Antibody variants against a ribonuclease P protein component

The target, a ribonuclease P protein component from the Patescibacteria group: MLPRVNRLNKQKDFEAVFSRGKLKQDSFLLVRGLPNTYEFSRFGFIVSTRVSKKAVARNRLRRQMSEIIRINLKRIKKGFDIVLAARAKLVGVSYKEMEDVLLGLLKNMNIYV

The starting antibody Fv: VH: QVQLVQSGAEVKKPGASVKVSCKASGYTFTDYDMHWVRQAPGQGLEWIGKIDPEDGETHFNQKFEDRATLTVDRSTSTVYMELSSLRSEDTAVYYCAKQKYGALDYWGQGTTVTVSS VL: DIQMTQSPSSLSASVGDRVTITCRTSGNIEGNLAWYQQKPGKAPKLLIYNADWLEDAVPSRFSGSGSGTDYTLTISSLQPEDFATYYCQHSDINSVTFGGGTKVEIK

Predicted starting complex, target first:
């Protein structure tokens, strides 16, 4: 489970990152990152009904993305609010493939070392 | 169900002011900025400004900065747009619209404001 | 600050045609672009946000694409109900800008 300080919780924070953050994406996943004023990074996860109509499936994707972040947290730069939004093609992708896509996008954003 | 319901049509003389209301329902009112957009007859969409319903912070199109005022009543989930020193070129349909991720996902029905002598 | 050039200003097409509308921006907007449909006498309706994300209940014949300064709305097979004016829109922290609009007329 991602530590509480590393969770993006407020709707206003999601709105800010989504509308103003730098964008990196591919056919599986969208990532936006916005500098914050904290000494830690915060992460939010979006899986819409367009990705899956099944709540169980959406919750599974959110948990998988969150676990990938938790395991790699020490390699991610501090001081960013980051939103990760699933695209429909992410459904049915293996955990390893999801990890490769996700970390690759963070690396392209220059926030993963 | 998100709804934005605006006040009725207005007819004004040049130099007057108009105040249009927009009542929101079906979502957490204070979570999203409310925008105002107008459209003159036969013309495109023109952004007037926005207000954060949580703290009342506003931003305006420079064109309207001196004449437009946005306010909010959180107890009734209502935003107000007031435009002063009206001119004939202010004749337009005025819309309120809810922000979502940099876009405007729900719009009011529109309020026609006519400025004529 | 960001200028939006939408083209064409109007077009005529037949039912079933592929229709393409473009929006060009004066600077990189990082995919923060939306598309709207407006029918006469009605408020605009959001079709696409974040350049290529379809809003709920929008038919799949609508798609968005583009990056940087060049963005496109595509209707893959025009239907009679798609007769409307289309607008692109960008926002930053403090401002919103709309494109000039594209009127789509069905022959």
């Amino acid at each position: 489970m991602l530590p509480r300080v590393n969770r993006l919780n407020k709707q206003k924070d999601f709105e800010a990152v989504f509308s103003r953050g730098k964008l990196k994406q591919d056919s599986f996943l969208l990532v936006r990152g916005l500098p914050n004023t904290y000494e830690f990074s915060r992460f939010g996860f979006i899986v819409s009904t367009r990705v899956s109509k099944k709540a169980v499936a959406r919750n599974r994707l959110r948990r998988q993305m969150s676990e990938i972040i938790r395991i790699n947290l020490k390699r991610i730069k501090k001081g960013f609010d980051i939103v990760l939004a699933a695209r429909a093609k992410l459904v049915g992708v293996s955990y390893k493939e999801m990890e490769d896509v996700l970390l690759g996008l963070l690396k392209n954003m220059n926030i993963y070392v | 169900q998100v709804q934005l319901v605006q006040s009725g049509a207005e007819v004004k003389k040049p130099g007057a002011s108009v105040k249009v209301s927009c009542k929101a329902s079906g979502y957490t009112f204070t979570d999203y900025d409310m925008h105002w957009v107008r459209q003159a007859p036969g013309q495109g969409l023109e952004w007037i400004g926005k207000i954060d319903p949580e703290d009342g912070e506003t931003h305006f199109n420079q064109k309207f900065e001196d004449r437009a005022t946005l306010t909010v009543d959180r107890s009734t989930s209502t935003v107000y747009m007031e435009l002063s020193s009206l001119r004939s070129e202010d004749t337009a349909v005025y819309y309120c619209a809810k922000q979502k991720y940099g876009a405007l996902d729900y719009w009011g029905q529109g309020t026609t404001v006519t400025v004529s002598s | 600050d960001i200028q939006m050039t939408q083209s064409p200003s109007s077009l005529s097409a037949s039912v079933g045609d592929r229709v393409t509308i473009t929006c060009r921006t004066s600077g990189n907007i990082e995919g923060n672009l939306a598309w709207y449909q407006q029918k006469p006498g009605k408020a605009p309706k959001l079709l696409i946000y974040n350049a290529d994300w379809l809003e709920d209940a929008v038919p799949s014949r609508f798609s968005g694409s583009g990056s940087g300064t060049d963005y496109t709305l595509t209707i893959s097979s025009l239907q009679p109900e798609d007769f409307a004016t289309y607008y692109c829109q960008h926002s930053d922290i403090n401002s919103v800008t709309f494109g000039g609009g594209t009127k789509v007329e069905i022959k």

The site spans helical residues between Q11 and R20, strand residues including L23, L30, R32, I46 and A85, and loop residues including T49, R50 and R87. Antibody residues are marked VH or VL and numbered sequentially along each chain; unmarked residues are the target's. All structures and outcomes are computed, and none is measured. Each variant is compared with the parent, the best design so far.

1. Q: True or false: VH K100G + VL S91V is predicted to bind less tightly than the parent.
A: True, much less tightly. No reliable pose emerges. VH K100 (CDR-H3) only grazes E15 in the parent, and VL S91 (CDR-L3) only grazes S19, so contacts explain little. A floppier loop or crowding by valine might be responsible.

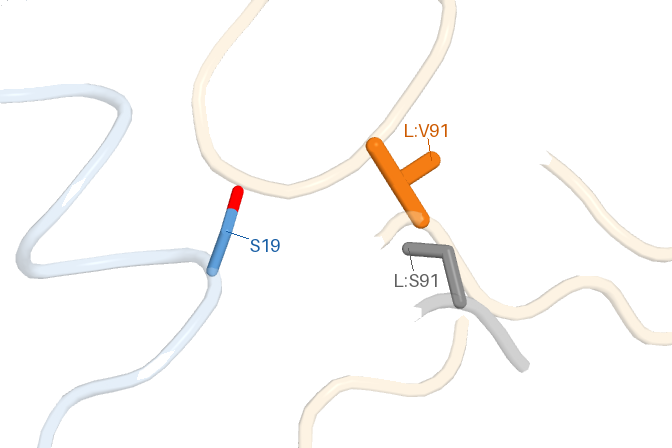
VL S91V beside S19, with the old side chain gray, the new one orange and target residues blue. Each close-up shows one of several predicted models, with close polar atoms joined by dashes; the text follows the consensus of the predictions, so the two can differ.

2. Q: Is predicted binding lost with VH Y101G + VL E55V?
A: Yes, it declines sharply, leaving no trustworthy pose. The parent's VH Y101 (CDR-H3) lies against F14, E15, F18 and I46, while VL E55 (CDR-L2) makes a backbone hydrogen bond to R50. Stripping the ring from a largely hydrophobic patch is a plausible cause, though neither replacement is tested alone.

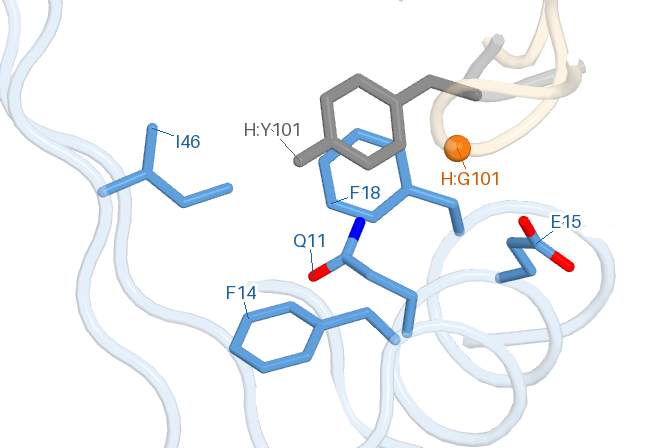
VH Y101G with Q11, F14, E15, F18 and I46.

3. Q: Determine whether predicted binding rises after VH D31N + VH Y101F.
A: No, it falls steeply, and the complex cannot be modelled with confidence. VH D31 (CDR-H1) rests on Q11 in the parent. Phenylalanine keeps the ring of VH Y101, so the lost hydroxyl or the lost aspartate charge may matter.

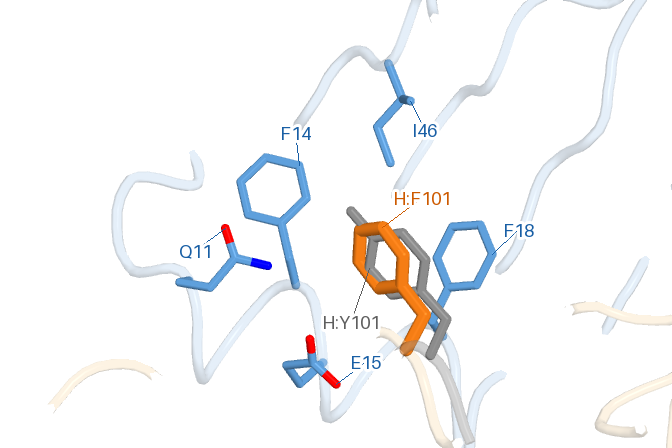
VH Y101F with Q11, F14, E15, F18 and I46.

4. Q: State whether VL N50D is favourable or unfavourable for predicted binding.
A: Very unfavourable, with no dependable pose. VL N50 (CDR-L2) sits against F18 and hydrogen-bonds to R32. Aspartate might seem a good partner for arginine, but burying its charge beside F18 is probably costly.

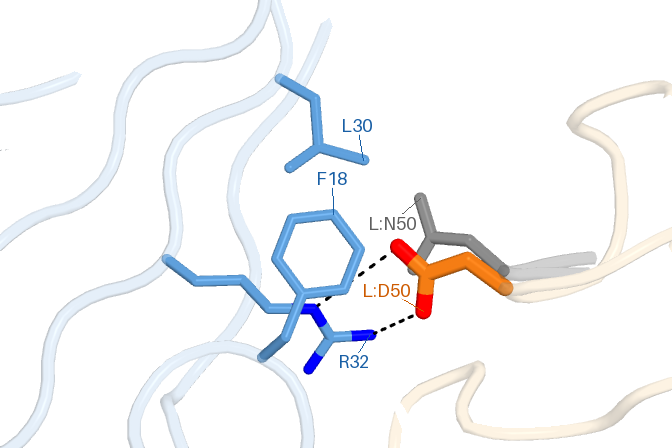
VL N50D with F18, L30 and R32.

5. Q: What would you expect from VH Q99R + VL W53F?
A: Expect stronger binding, probably. VH Q99 (CDR-H3) hardly reaches E15, whereas the longer, positive arginine lies along it, forms a salt bridge and hydrogen-bonds to S19. At VL 53 (CDR-L2), the smaller ring keeps L30 and A85 and trades F18 for R87. VH G102 also gains a backbone hydrogen bond to E15, and VL I93 reaches A16. The replacements share the credit, and this variant becomes the parent.

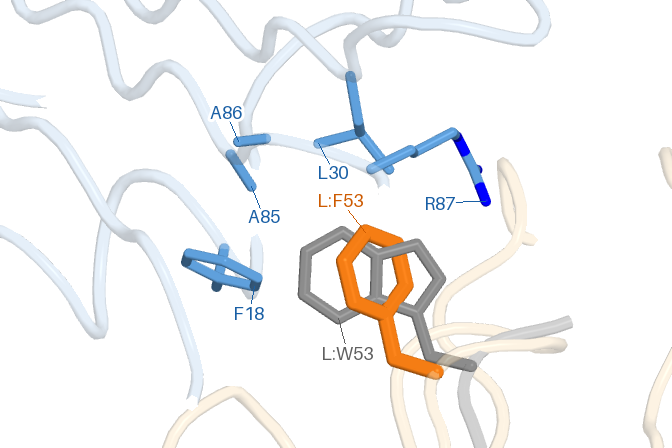
VL W53F with F18, L30, A85, A86 and R87.

6. Q: Weaker or stronger in the prediction: the binder with VH G102T + VL L54M?
A: Weaker. At VH 102 (CDR-H3), threonine presses on F18 and S19, and glycine's backbone bond to E15 disappears. VL 54 (CDR-L2) touches R50 either way. Hydrogen bonds from VH R99, VH Y101 and VL E30 also go. VH D33 gains a salt bridge to K12 but nears the like-charged E15, as VH K50 nears K12. The added bulk may shift the interface.

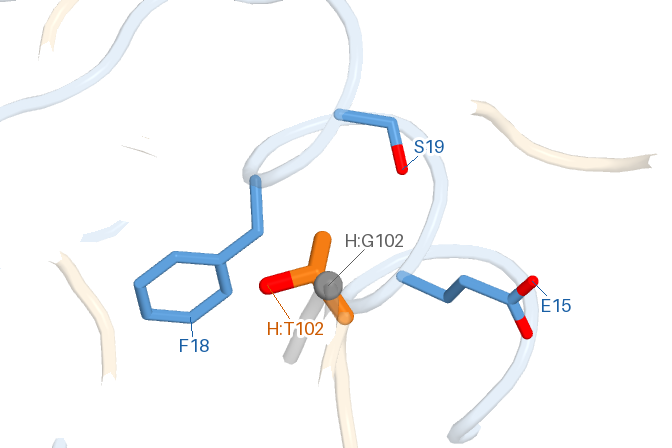
VH G102T with E15, F18 and S19.

7. Q: True or false: VL D56S is predicted to bind less tightly than the parent.
A: False; binding is roughly equal. VL D56 (CDR-L2) hydrogen-bonds to T49, while serine merely brushes T49 and R50. That bond appears dispensable, and the parent stays.

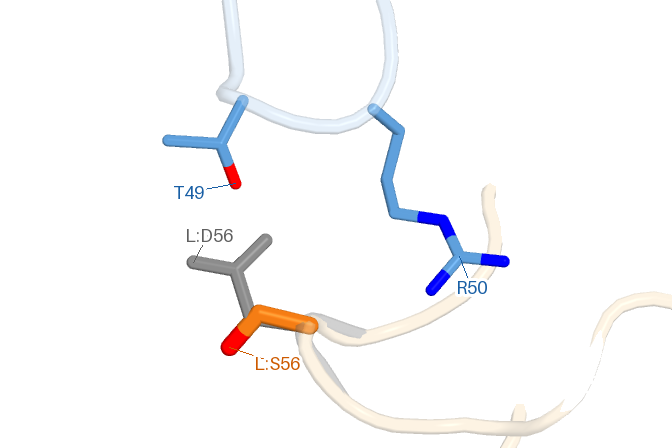
VL D56S with T49 and R50.

8. Q: Is predicted binding lost with VL N32W + VL I93Y?
A: Yes, it drops heavily, and no credible pose remains. In the parent, VL N32 (CDR-L1) hydrogen-bonds to the S19 backbone, and VL I93 (CDR-L3) fits against A16 and R20. Either large ring could crowd this end of the helix.

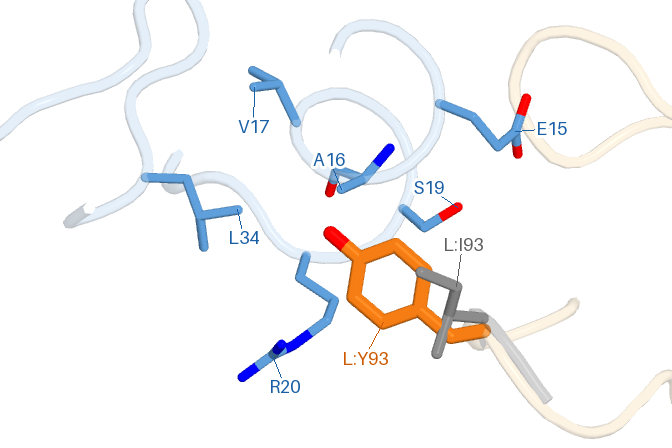
VL I93Y, overlaid on the parent's pose, with E15, A16, V17, S19, R20 and L34.

9. Q: Determine whether predicted binding rises after VH Y101W + VL D56L.
A: No, it falls. Tryptophan keeps tyrosine's contacts with F14, F18 and I46 and its backbone bond to E15. Leucine gives up the T49 bond, but so does serine without evident cost. The contacts leave this decline unexplained.

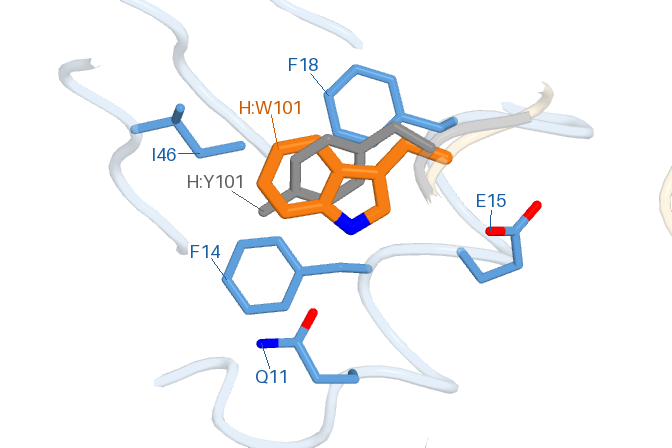
VH Y101W with Q11, F14, E15, F18 and I46.

10. Q: State whether VL F53K is favourable or unfavourable for predicted binding.
A: Strongly unfavourable, with no convincing pose. VL F53 covers L30, A85 and R87. Lysine probably suits these hydrophobic residues poorly and repels R87.

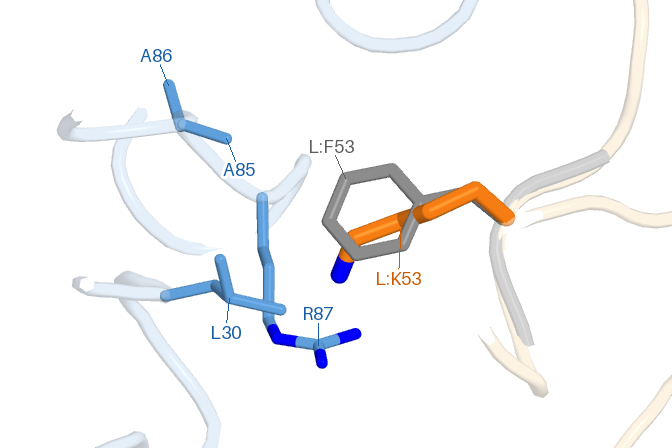
VL F53K, overlaid on the parent's pose, with L30, A85, A86 and R87.

11. Q: What would you expect from VH K100Q?
A: Expect tighter binding, most likely. Lysine skims E15 and glutamine skims Q11 and E15, so direct contacts hardly account for the gain. Shedding a positive charge may help against this basic target. The variant becomes the parent.

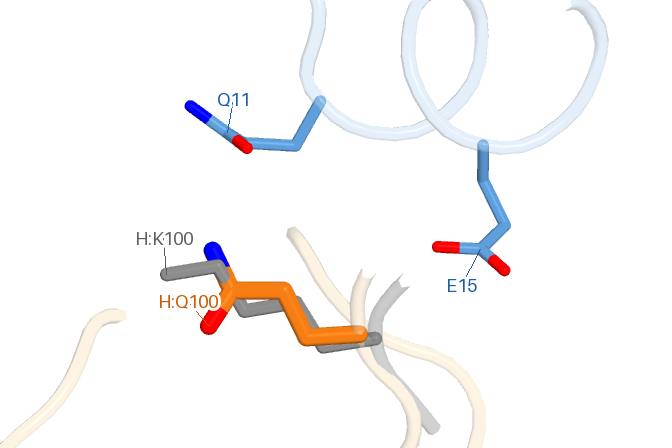
VH K100Q with Q11 and E15.

12. Q: Weaker or stronger in the prediction: the binder with VL Y49D + VL N94D?
A: Weaker. Framework residue VL Y49 has no stable target contact in this parent, and aspartate adds a salt bridge to R50. VL 94 (CDR-L3) loses its faint touch on R20. Meanwhile VL F53 leaves L30 and A85 for R50, and that lost hydrophobic packing may outweigh the new bridge.

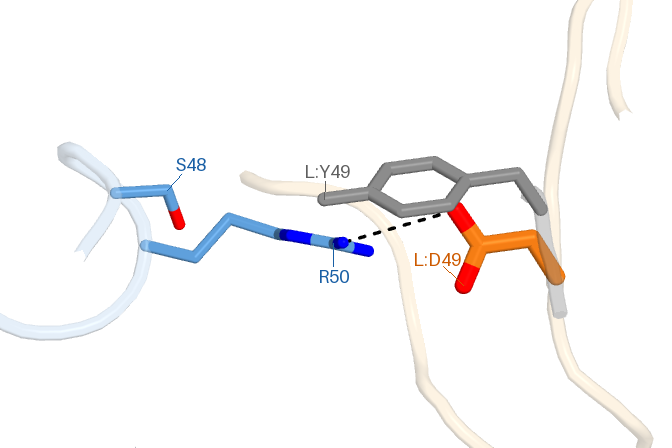
VL Y49D with S48 and R50.

13. Q: True or false: VH D31R is predicted to bind less tightly than the parent.
A: True. Arginine still rests on Q11, but K12 loses its backbone hydrogen bond from VH T30 and its salt bridge with VH E54. A positive charge nearby plausibly unsettles this lysine.

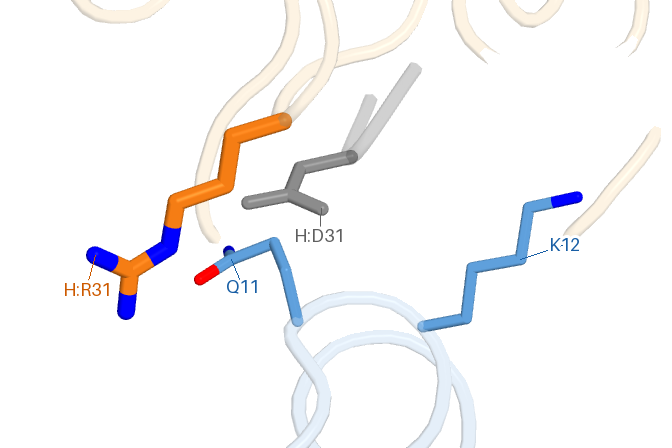
VH D31R with Q11 and K12.

14. Q: Is predicted binding lost with VH D52Y + VH G102Y?
A: Yes, it declines severely, and the pose becomes uncertain. The parent's VH D52 (CDR-H2) forms a salt bridge with K12, and VH G102 bonds to E15 through its backbone. The pair removes a complementary charge and adds bulk where even threonine may crowd; either could hurt.

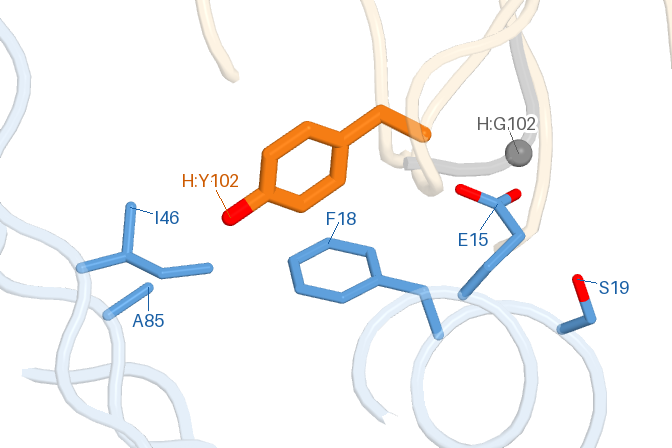
VH G102Y, overlaid on the parent's pose, with E15, F18, S19, I46 and A85.

15. Q: Determine whether predicted binding rises after VH D33Y + VL S91G.
A: Yes, it rises. VH D33 (CDR-H1) scarcely meets K12, while tyrosine lies against both K12 and E15, perhaps covering their carbon chains and removing repulsion from E15. VL 91 only grazes S19 before and after. Neither replacement is isolated, and both are kept.

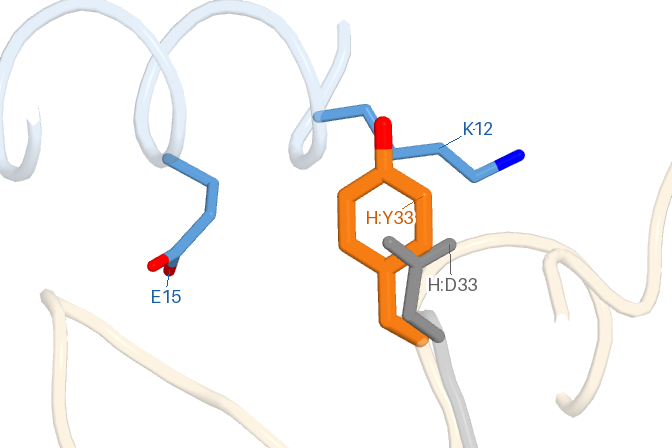
VH D33Y with K12 and E15.

The best design carries VH D33Y + VH Q99R + VH K100Q + VL W53F + VL S91G and is predicted, with a confident interface, to bind far better than the starting antibody.

Its sequence: VH: QVQLVQSGAEVKKPGASVKVSCKASGYTFTDYYMHWVRQAPGQGLEWIGKIDPEDGETHFNQKFEDRATLTVDRSTSTVYMELSSLRSEDTAVYYCAKRQYGALDYWGQGTTVTVSS VL: DIQMTQSPSSLSASVGDRVTITCRTSGNIEGNLAWYQQKPGKAPKLLIYNADFLEDAVPSRFSGSGSGTDYTLTISSLQPEDFATYYCQHGDINSVTFGGGTKVEIK

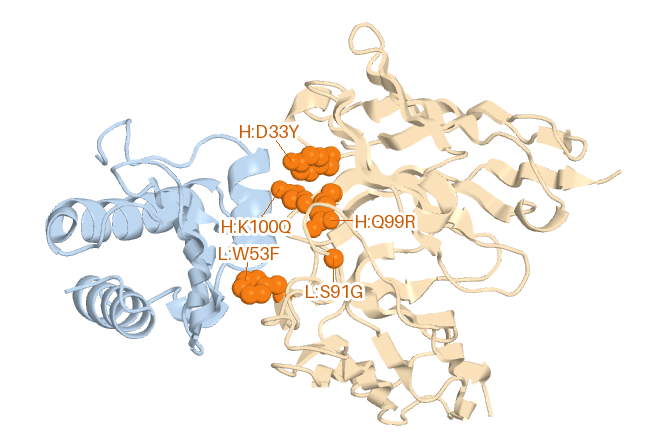
The final complex, with the target pale blue, the binder pale orange and side chains that differ from the start as orange spheres.

The predictions favour matching the helix's charges: acidic VH D52 and VH E54 for K12, VH R99 for E15, and VH Y33 across both. Hydrophobic patches suit aromatic rings, with VH Y101 on F18 and I46 and VL F53 on L30 and A85. Neutral, polar VL N50 serves F18 and R32, while VL D52 and VL D92 pair with R87 and R20. Glutamine is preferred to lysine at VH 100.

They argue against charge at VL 50, lysine at VL 53 and arginine at VH 31. On evidence from paired replacements only, also avoid replacing VH Y101 or adding bulk at VH G102, VL N32 and VL I93.